Editing a minibinder against the bacterial UPF0235 protein DDZ13_12195

The target, UPF0235 protein DDZ13_12195: MHCELSVKVVPGASQEGVAGWLGNALKVKVSALPEKGKANAAVCALLAARLGLPKGSVEVLRGHGSPRKQLRIEGLDERELQARLALKFD

The starting binder, 70 residues long: GKVELELREYDGMLWIVAIFNGREVPIPYEPDQSPEEFMEEFLSDNPDEFPFDDLMKIGNAALEFFRKLQ

Predicted complex (target, then binder):
């Protein structure tokens, strides 16, 4: 099973993390610059870890050079994805 | 510190890269944005990256550079 996720990536950030929603896109901050796919690799690794998925479970489908990307997530369906993204740690 | 601006291409997309105190702040260059939208997106994406005075200095320099590209 798999699902897709729209993200808005902020590269060059001093701290990495999920930073909320911008419409239908999840805002994700990474410290990597956008060059040579470094920001893409960082986004995929960050989200796999955040979602509790193995390395390589998240890949960029579209928007490799764009701050707005579509991701494929292996191992979750849409319902499970939304549930895991809604979790907060108080 | 002085803000330096560069236009860079990454994977077929243009970015305005602001350089301040050795730190690079990449800002997507989207030519169909208004200057107001450009500045709003910059501030929304970078709310806690710098002290306010530095953030405004960087944002205003990047906005000036953006306008020249229009």
């Amino acid at each position: 099973m798999h699902c897709e996720l729209s993200v808005k990536v902020v590269p060059g950030a001093s701290q990495e993390g999920v930073a909320g929603w911008l419409g239908n896109a999840l805002k994700v901050k990474v410290s990597a610059l956008p060059e040579k796919g470094k920001a893409n690799a960082a986004v995929c690794a960050l989200l796999a870890a955040r979602l509790g998925l193995p390395k390589g479970s998240v890949e960029v489908l579209r928007g490799h050079g764009s701050p707005r990307k579509q991701l494929r997530i292996e191992g979750l369906d849409e319902r499970e994805l939304q549930a895991r993204l809604a979790l907060k740690f108080d | 510190g002085k803000v330096e601006l560069e236009l860079r291409e990454y994977d077929g997309m243009l970015w305005i890269v602001a350089i301040f105190n050795g730190r690079e702040v990449p800002i997507p260059y989207e030519p169909d944005q208004s200057p107001e939208e450009f500045m709003e997106e910059f501030l929304s994406d970078n709310p806690d990256e710098f002290p306010f005075d530095d953030l405004m200095k960087i944002g205003n320099a990047a906005l000036e550079f953006f306008r020249k590209l229009q």

The target site pairs loops, carrying Pro11, Leu33, Pro34 and Pro67, with a positive patch formed by strand residues Lys8, Lys27 and Arg68. The binder starts with its strands against the loops and its helices at the patch. All structures and binding effects here come from a prediction model, not from laboratory tests. Each step edits the running best, initially the starting binder.

Step 1. Problem: The edits are Glu24→Gln, Pro26→Gln, Pro28→Val and Asp45→Met. The first three residues, on the third strand, cover the target's Leu33 and loop prolines, while Asp45 pairs with target Lys8 and Lys27. Is this a stronger or a weaker candidate? Solution: Far weaker, the prediction says, with no reliable bound arrangement. Losing two salt bridges along with the proline packing is a plausible cause.

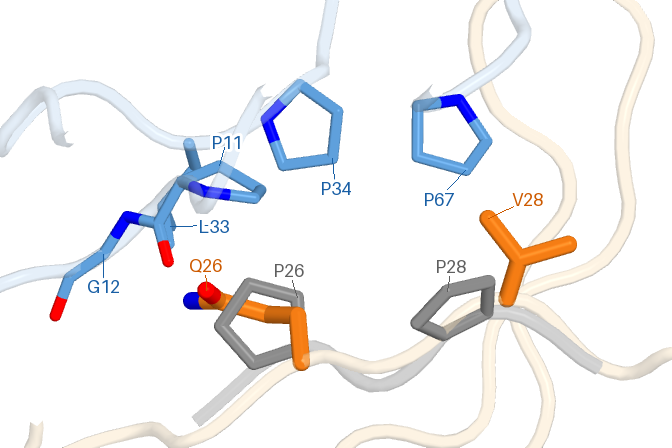
Pro26→Gln and Pro28→Val laid onto the earlier pose near target Pro11, Pro34 and Pro67, with old side chains gray, new ones orange and target residues blue. In every panel, a dashed line is a polar contact in that particular model; some don't hold up in repeat predictions, and the text doesn't count them.

Step 2. Problem: Take Asp11→Ser, Glu30→Phe, Glu41→Asp and Asp45→Arg. Loop residue Asp11 grazes the target, and the three helical acids form salt bridges to its positive patch. Which bin fits: stronger, weaker or no change? Solution: A much weaker predicted binder, with no dependable pose. Removing, shortening and reversing those charges probably spoils the electrostatic match.

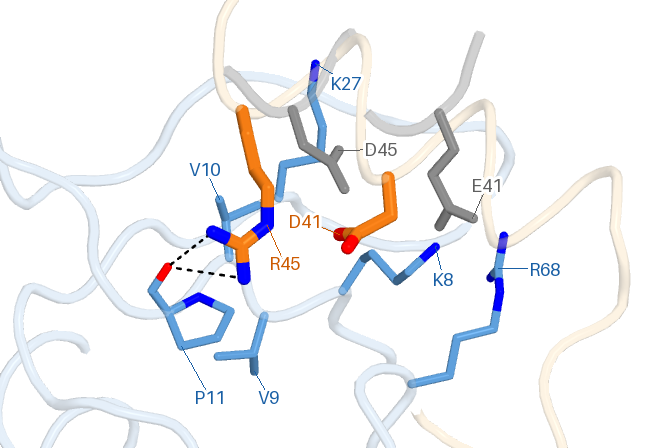
Asp45→Arg and Glu41→Asp with target Lys8, Lys27 and Arg68.

Step 3. Problem: Asp11→Glu lengthens an acid that brushes target Pro34, Gly37, His64 and Gly65. Does it make a better binder? Solution: No, it is predicted to be about the same, so Asp11 stays. Glutamate skims a slightly different set, including target Lys36 and Asn40, apparently without gaining a firm hold.

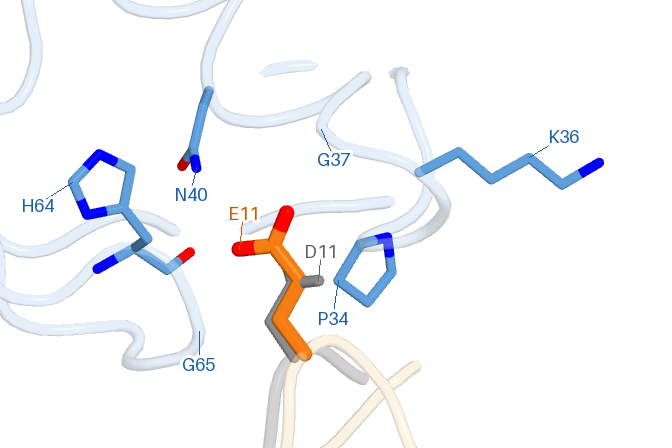
Asp11→Glu with target Lys36, Gly37, Asn40 and His64.

Step 4. Problem: Of Val17→Ile, Glu24→Lys, Asp53→Glu and Asn60→Lys, only the second alters a steady contact, with target Leu33. Is the variant predicted to strengthen or weaken binding? Solution: To strengthen it, and all four edits enter the running best. Lys24 still rests on Leu33 and the others make no lasting contact, so the contacts leave the gain unexplained.

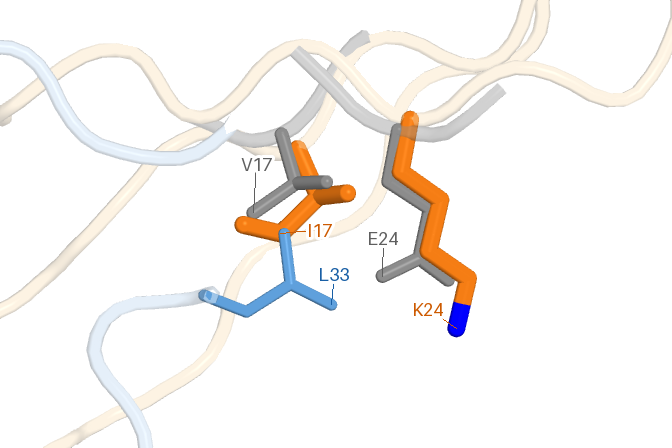
Glu24→Lys and Val17→Ile with target Leu33.

Step 5. Problem: Next come Met13→Gly, Pro28→Tyr, Pro31→Asp and Glu64→Lys. Met13 lies along target Gly65 to Pro67, and Pro28 meets that same proline; the two helical residues have no steady partner. How would you characterise the effect? Solution: Favourable: predicted binding improves, and all four edits carry forward. Gly13 only brushes target Gly65, while Tyr28 covers target Ser66 and Pro67. Its broad ring may suit that loop, though this step cannot assign credit.

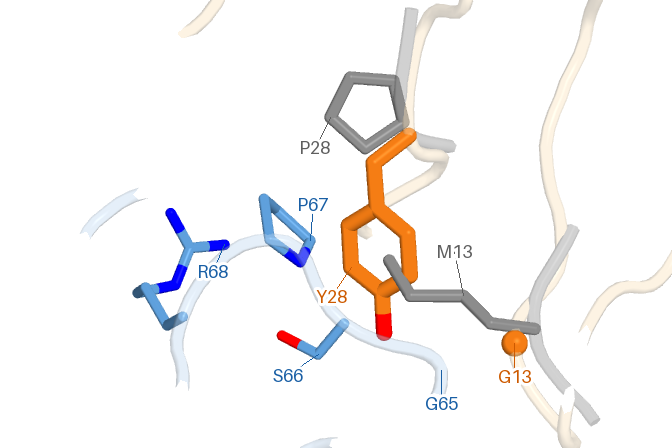
Pro28→Tyr and Met13→Gly with target Gly65, Ser66 and Pro67.

Step 6. Problem: Consider Arg23→Leu, Tyr28→Gln, Pro47→Glu and Glu49→Tyr. Tyr28 covers target Ser66 and Pro67, Glu49 hydrogen-bonds to target Ser14, and the others touch lightly. Stronger candidate or weaker? Solution: Much weaker, as modelled. Gln28 bonds to the target's Gly65 backbone but leaves Ser66, and Tyr49 loses the hydrogen bonds. Binder Trp15 also slips off target Pro67, so thinner packing may contribute.

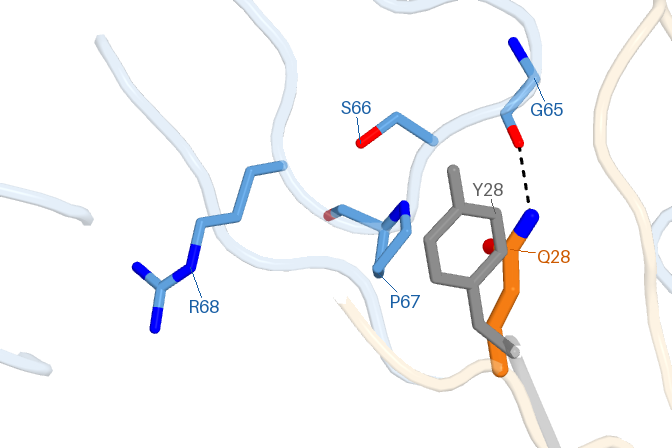
Tyr28→Gln with target Gly65, Ser66 and Pro67.

Step 7. Problem: Asp11→Phe replaces a loop acid that now leans on target His64. Does it sort as stronger, weaker or unchanged? Solution: Far weaker in the prediction. The ring touches target Lys36, Gly37, His64 and Gly65, while binder Ser44 loses a backbone hydrogen bond to target Lys27. Since glutamate is tolerated, this polar spot seems to prefer an acid to a bulky hydrophobe.

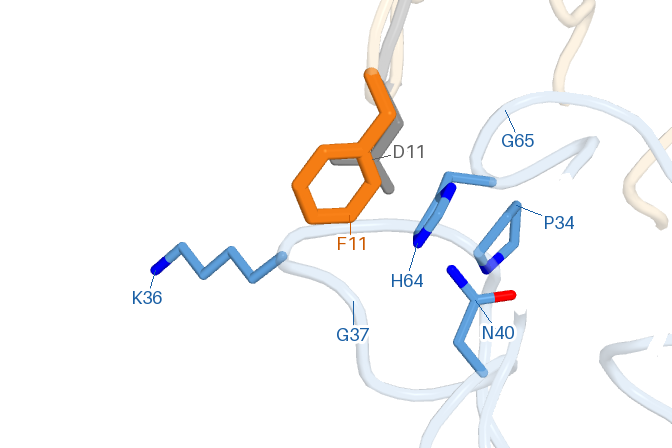
Asp11→Phe with target Lys36, Gly37, His64 and Gly65.

Step 8. Problem: The edits are Asp11→Glu, Leu14→Pro, Tyr28→Pro and Glu30→Tyr. Leu14 has no steady target contact; the others meet the target between His64 and Arg68. Is this a better binder? Solution: No, it is predicted to be far worse and finds no convincing pose. Proline may disrupt the second strand, compounding the removal of the Tyr28 ring and Glu30 charge.

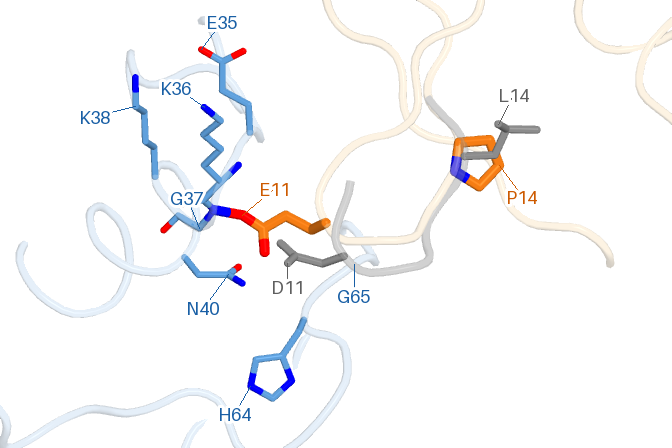
Asp11→Glu and Leu14→Pro with target Lys36, Gly37 and His64.

Step 9. Problem: Try Tyr10→Met, Trp15→His, Tyr28→Met and Glu49→Thr. The three aromatics cover the target's prolines, and Glu49 bonds to target Ser14. Is binding predicted to strengthen or weaken? Solution: To weaken greatly, with no trustworthy placement. Replacing three large rings probably strips away too much packing surface.

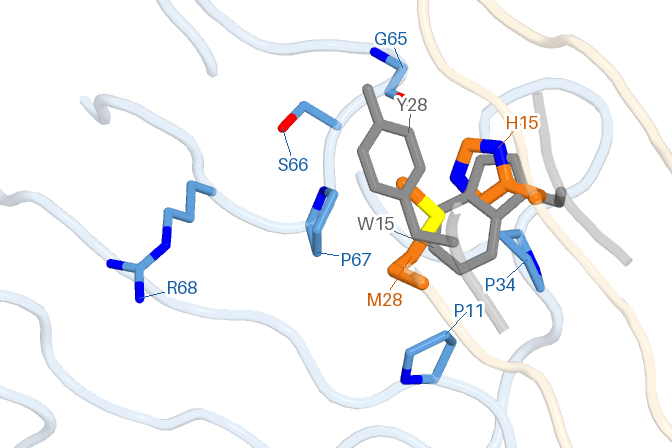
Trp15→His and Tyr28→Met with target Pro11, Pro34 and Pro67.

Step 10. Problem: This step combines Tyr28→Pro, Glu30→Tyr, Ser34→Pro and Glu53→Asp. Tyr28 lies on target Ser66 and Pro67, Glu30 pairs with target Arg68, and the others lack steady contacts. What is the effect? Solution: Unfavourable: predicted binding suffers. Pro28 and Tyr30 both touch target Pro67, which may not repay the lost Ser66 contact and salt bridge.

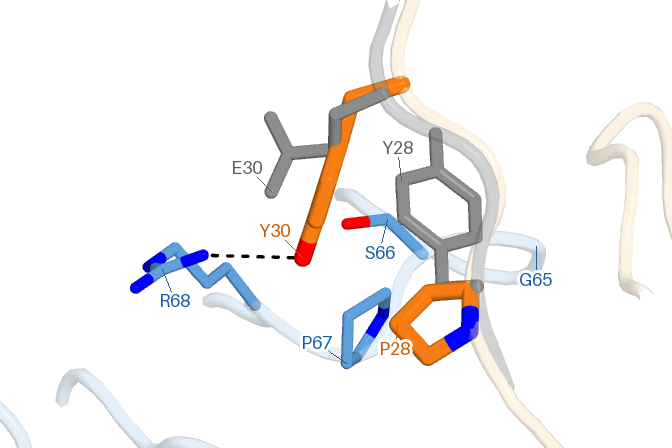
Tyr28→Pro and Glu30→Tyr with target Ser66, Pro67 and Arg68.

Step 11. Problem: Take Tyr28→Phe, Glu30→Arg, Asp45→Tyr and Glu49→Asp. Their target partners include, respectively, Pro67, Arg68, the Lys8 and Lys27 pair, and Ser14. Would this candidate be stronger or weaker? Solution: Far weaker, by prediction. Phe28 keeps its packing and Asp49 its hydrogen bonds, but Arg30 disengages. Tyr45 bonds to the target's Gly12 backbone, probably a poor exchange for two salt bridges.

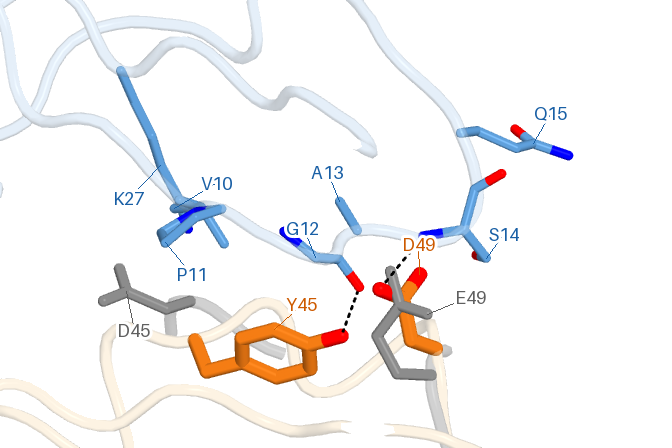
Asp45→Tyr and Glu49→Asp with target Val10, Gly12, Ser14 and Lys27.

Step 12. Problem: Here we have Gly13→Met, Pro26→Phe, Tyr28→Pro and Asn46→Gln. Pro26 nestles among target Pro11, Gly12, Leu33 and Pro34, Tyr28 covers target Ser66 and Pro67, and the others touch little or nothing. Stronger, weaker or no change? Solution: Much weaker, as computed. The binder shifts, with Phe26 missing target Gly12 and Pro28 missing target Ser66. Phenylalanine may be too large for proline's niche.

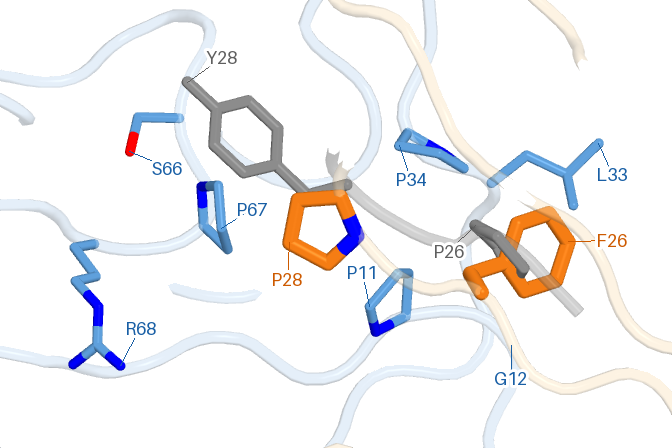
Pro26→Phe and Tyr28→Pro with target Pro11, Leu33, Pro34 and Pro67.

Step 13. Problem: The edits are Trp15→Phe, Glu41→Arg, Asp45→Asn and Pro47→Ala. Trp15 spans the target's prolines and bonds to its Gly65 backbone, both acids engage its positive patch, and Pro47 grazes its Lys29. Do they make a better binder? Solution: No, a far worse one is predicted, without a credible pose. Phenylalanine lacks tryptophan's hydrogen-bond donor, and the patch probably repels an arginine.

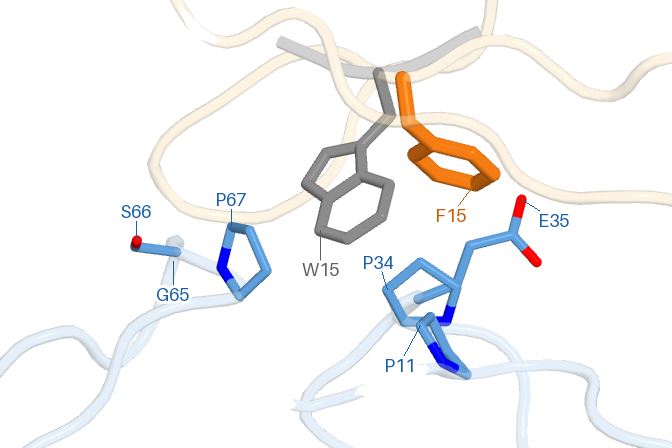
Trp15→Phe with target Pro11, Pro34, Gly65 and Pro67.

Step 14. Problem: Tyr28→Phe removes just the hydroxyl from the ring on target Ser66 and Pro67. Is that predicted to strengthen or weaken binding? Solution: To weaken it. The ring keeps both contacts, and binder Asp11 even gains hydrogen bonds. The hydroxyl appears to matter, but the contacts do not show why.

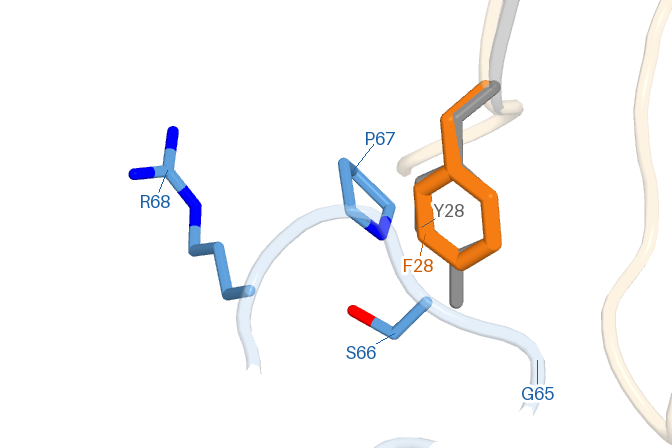
Tyr28→Phe with target Ser66 and Pro67.

Step 15. Problem: Consider Tyr10→Ala, Trp15→His, Glu41→Asp and Glu49→Lys. Both rings meet target Pro34, Glu41 bridges target Lys8 and Arg68, and Glu49 bonds to target Ser14. How does binding respond? Solution: Very unfavourably in the prediction, which settles on no clear pose. Smaller rings, a shorter acid and a reversed charge could each contribute.

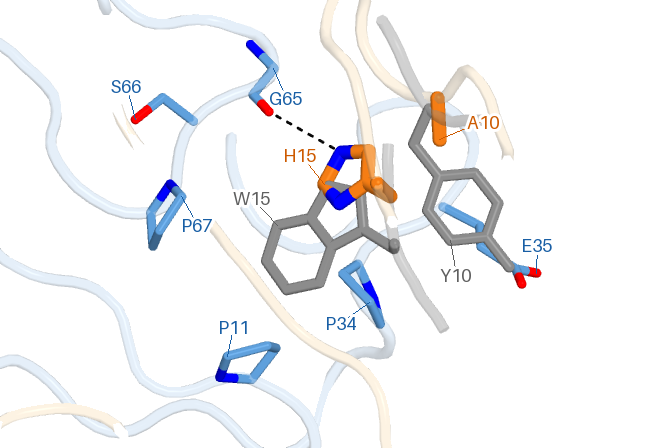
Trp15→His and Tyr10→Ala with target Pro11, Pro34, Glu35 and Pro67.

Step 16. Problem: Try Tyr10→Gly, Glu30→Arg, Ser44→Asp and Glu49→Met. Tyr10 rests on target Pro34 and Glu35; the others engage target Arg68, Lys27 and Ser14, respectively. Stronger candidate or weaker? Solution: Neither; it is predicted to be roughly equivalent, and the running best stays. The pose shifts, Gly10 and Met49 touch only faintly, Trp15 loses several contacts, and Arg30 sits near the like-charged target Arg68. A salt bridge from Asp44 to target Lys27 and new hydrogen bonds from binder Asp11 may compensate.

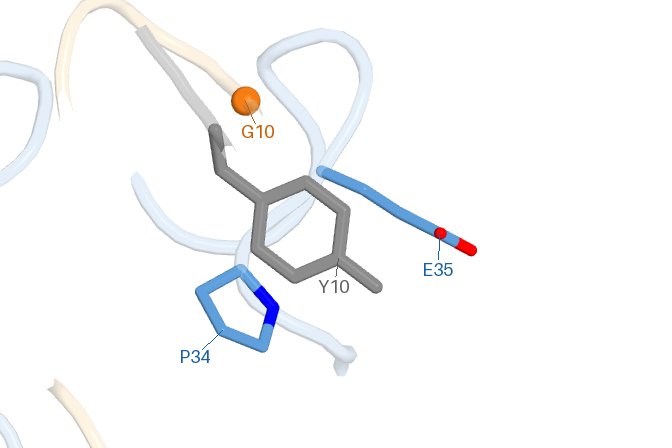
Tyr10→Gly with target Pro34 and Glu35.

Step 17. Problem: This step joins Tyr28→Pro, Glu30→Tyr, Glu53→Asp and Phe66→Tyr. Only the first two residues steadily touch the target, from Ser66 to Arg68. Which bin: stronger, weaker or unchanged? Solution: A far weaker predicted binder. Pro28 loses target Ser66, and Tyr30 trades the salt bridge to target Arg68 for a hydrogen bond. The steeper fall than in step 10 may trace to binder position 34 or 66, though neither has a steady target contact.

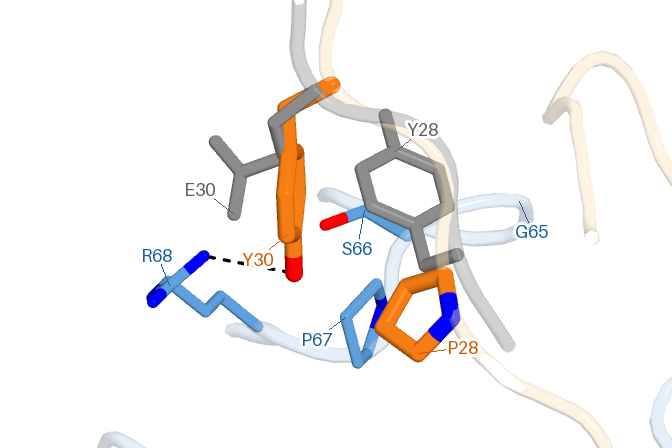
Tyr28→Pro and Glu30→Tyr with target Ser66, Pro67 and Arg68.

Step 18. Problem: Asp32→Leu changes a first-helix residue with no lasting target contact. Does it make a better binder? Solution: Yes, the prediction says, and it becomes the running best. Leu32 has no steady contact either, but Asp31 gains a salt bridge to target Arg68, and Asp11 bonds to the target backbone at Gly37 and Gly65. Binder Ser44 and Glu49 lose hydrogen bonds. The benefit looks indirect, perhaps through how the helix settles.

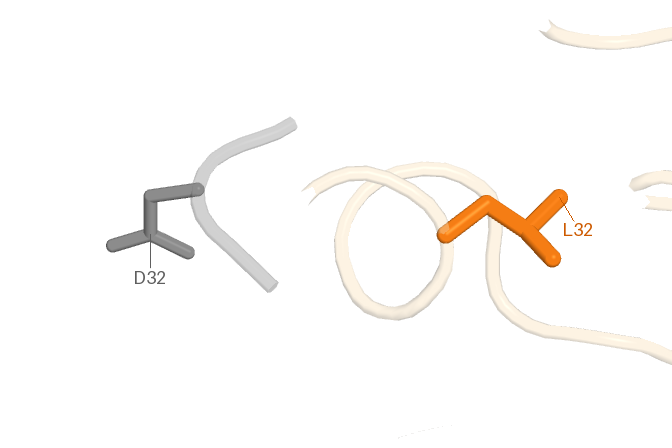
Asp32→Leu, with the old binder laid onto the new pose and no target residue near enough to draw.

Step 19. Problem: Take Tyr10→Val, Trp15→Glu, Asn46→Tyr and Asp48→Gln. The two rings cover the target's proline loops, Asn46 skims target Lys29, and Asp48 bonds to target Ser14. Is binding predicted to strengthen or weaken? Solution: To weaken sharply, leaving no reliable pose. A charged glutamate is probably a poor substitute for tryptophan against nonpolar prolines.

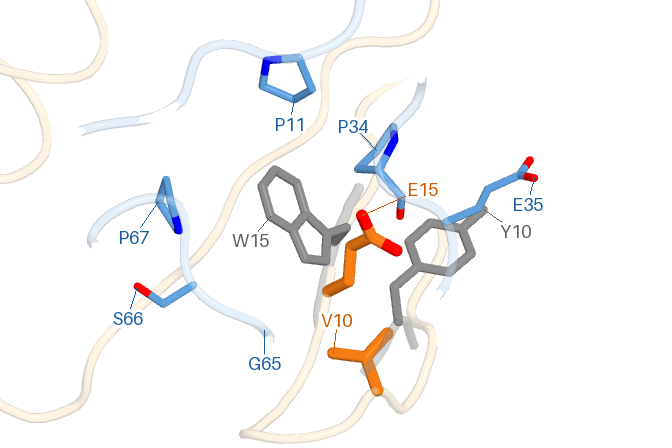
Trp15→Glu and Tyr10→Val with target Pro11, Pro34, Glu35 and Pro67.

The overall best carries the edits of steps 4, 5 and 18. It is predicted to bind far better than the start, through a confidently modelled interface.

Its sequence: GKVELELREYDGGLWIIAIFNGRKVPIYYEDLQSPEEFMEEFLSDNPDEFPFEDLMKIGKAALKFFRKLQ

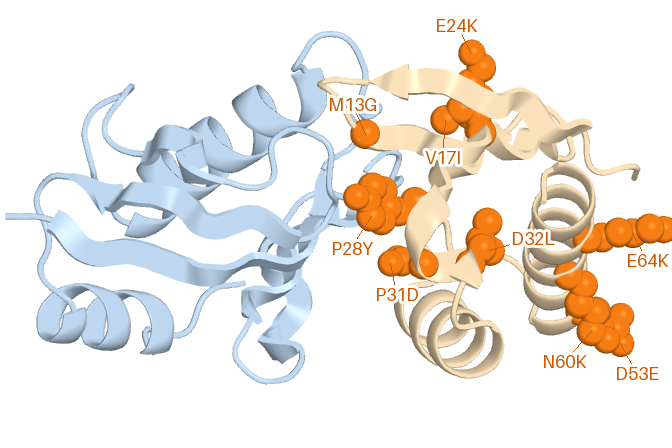
The whole final complex, with the target pale blue, the binder pale orange and side chains that differ from the start as orange spheres.

What does this target want? Against its proline loops, the predictions favor rings: binder Trp15 spanning them, compact Pro26 tucked in, and Tyr28 on target Ser66 and Pro67. Of these, only Tyr28 is tested alone, and it beats phenylalanine. Binder Tyr10 and Lys24 add packing, although Tyr10 can be replaced in at least one combination.

Against target Lys8, Lys27 and Arg68, the predictions favor acids: binder Glu41 and Asp45, joined by Asp31 when leucine occupies position 32. They also favor an acid at binder position 11, and the best design's Asp48 supplies a hydrogen bond to target Ser14. They disfavor phenylalanine at position 11, as well as combinations that shrink Trp15, replace Pro26 or Tyr28, shorten Glu41, or remove the negative charge at 41 or 45.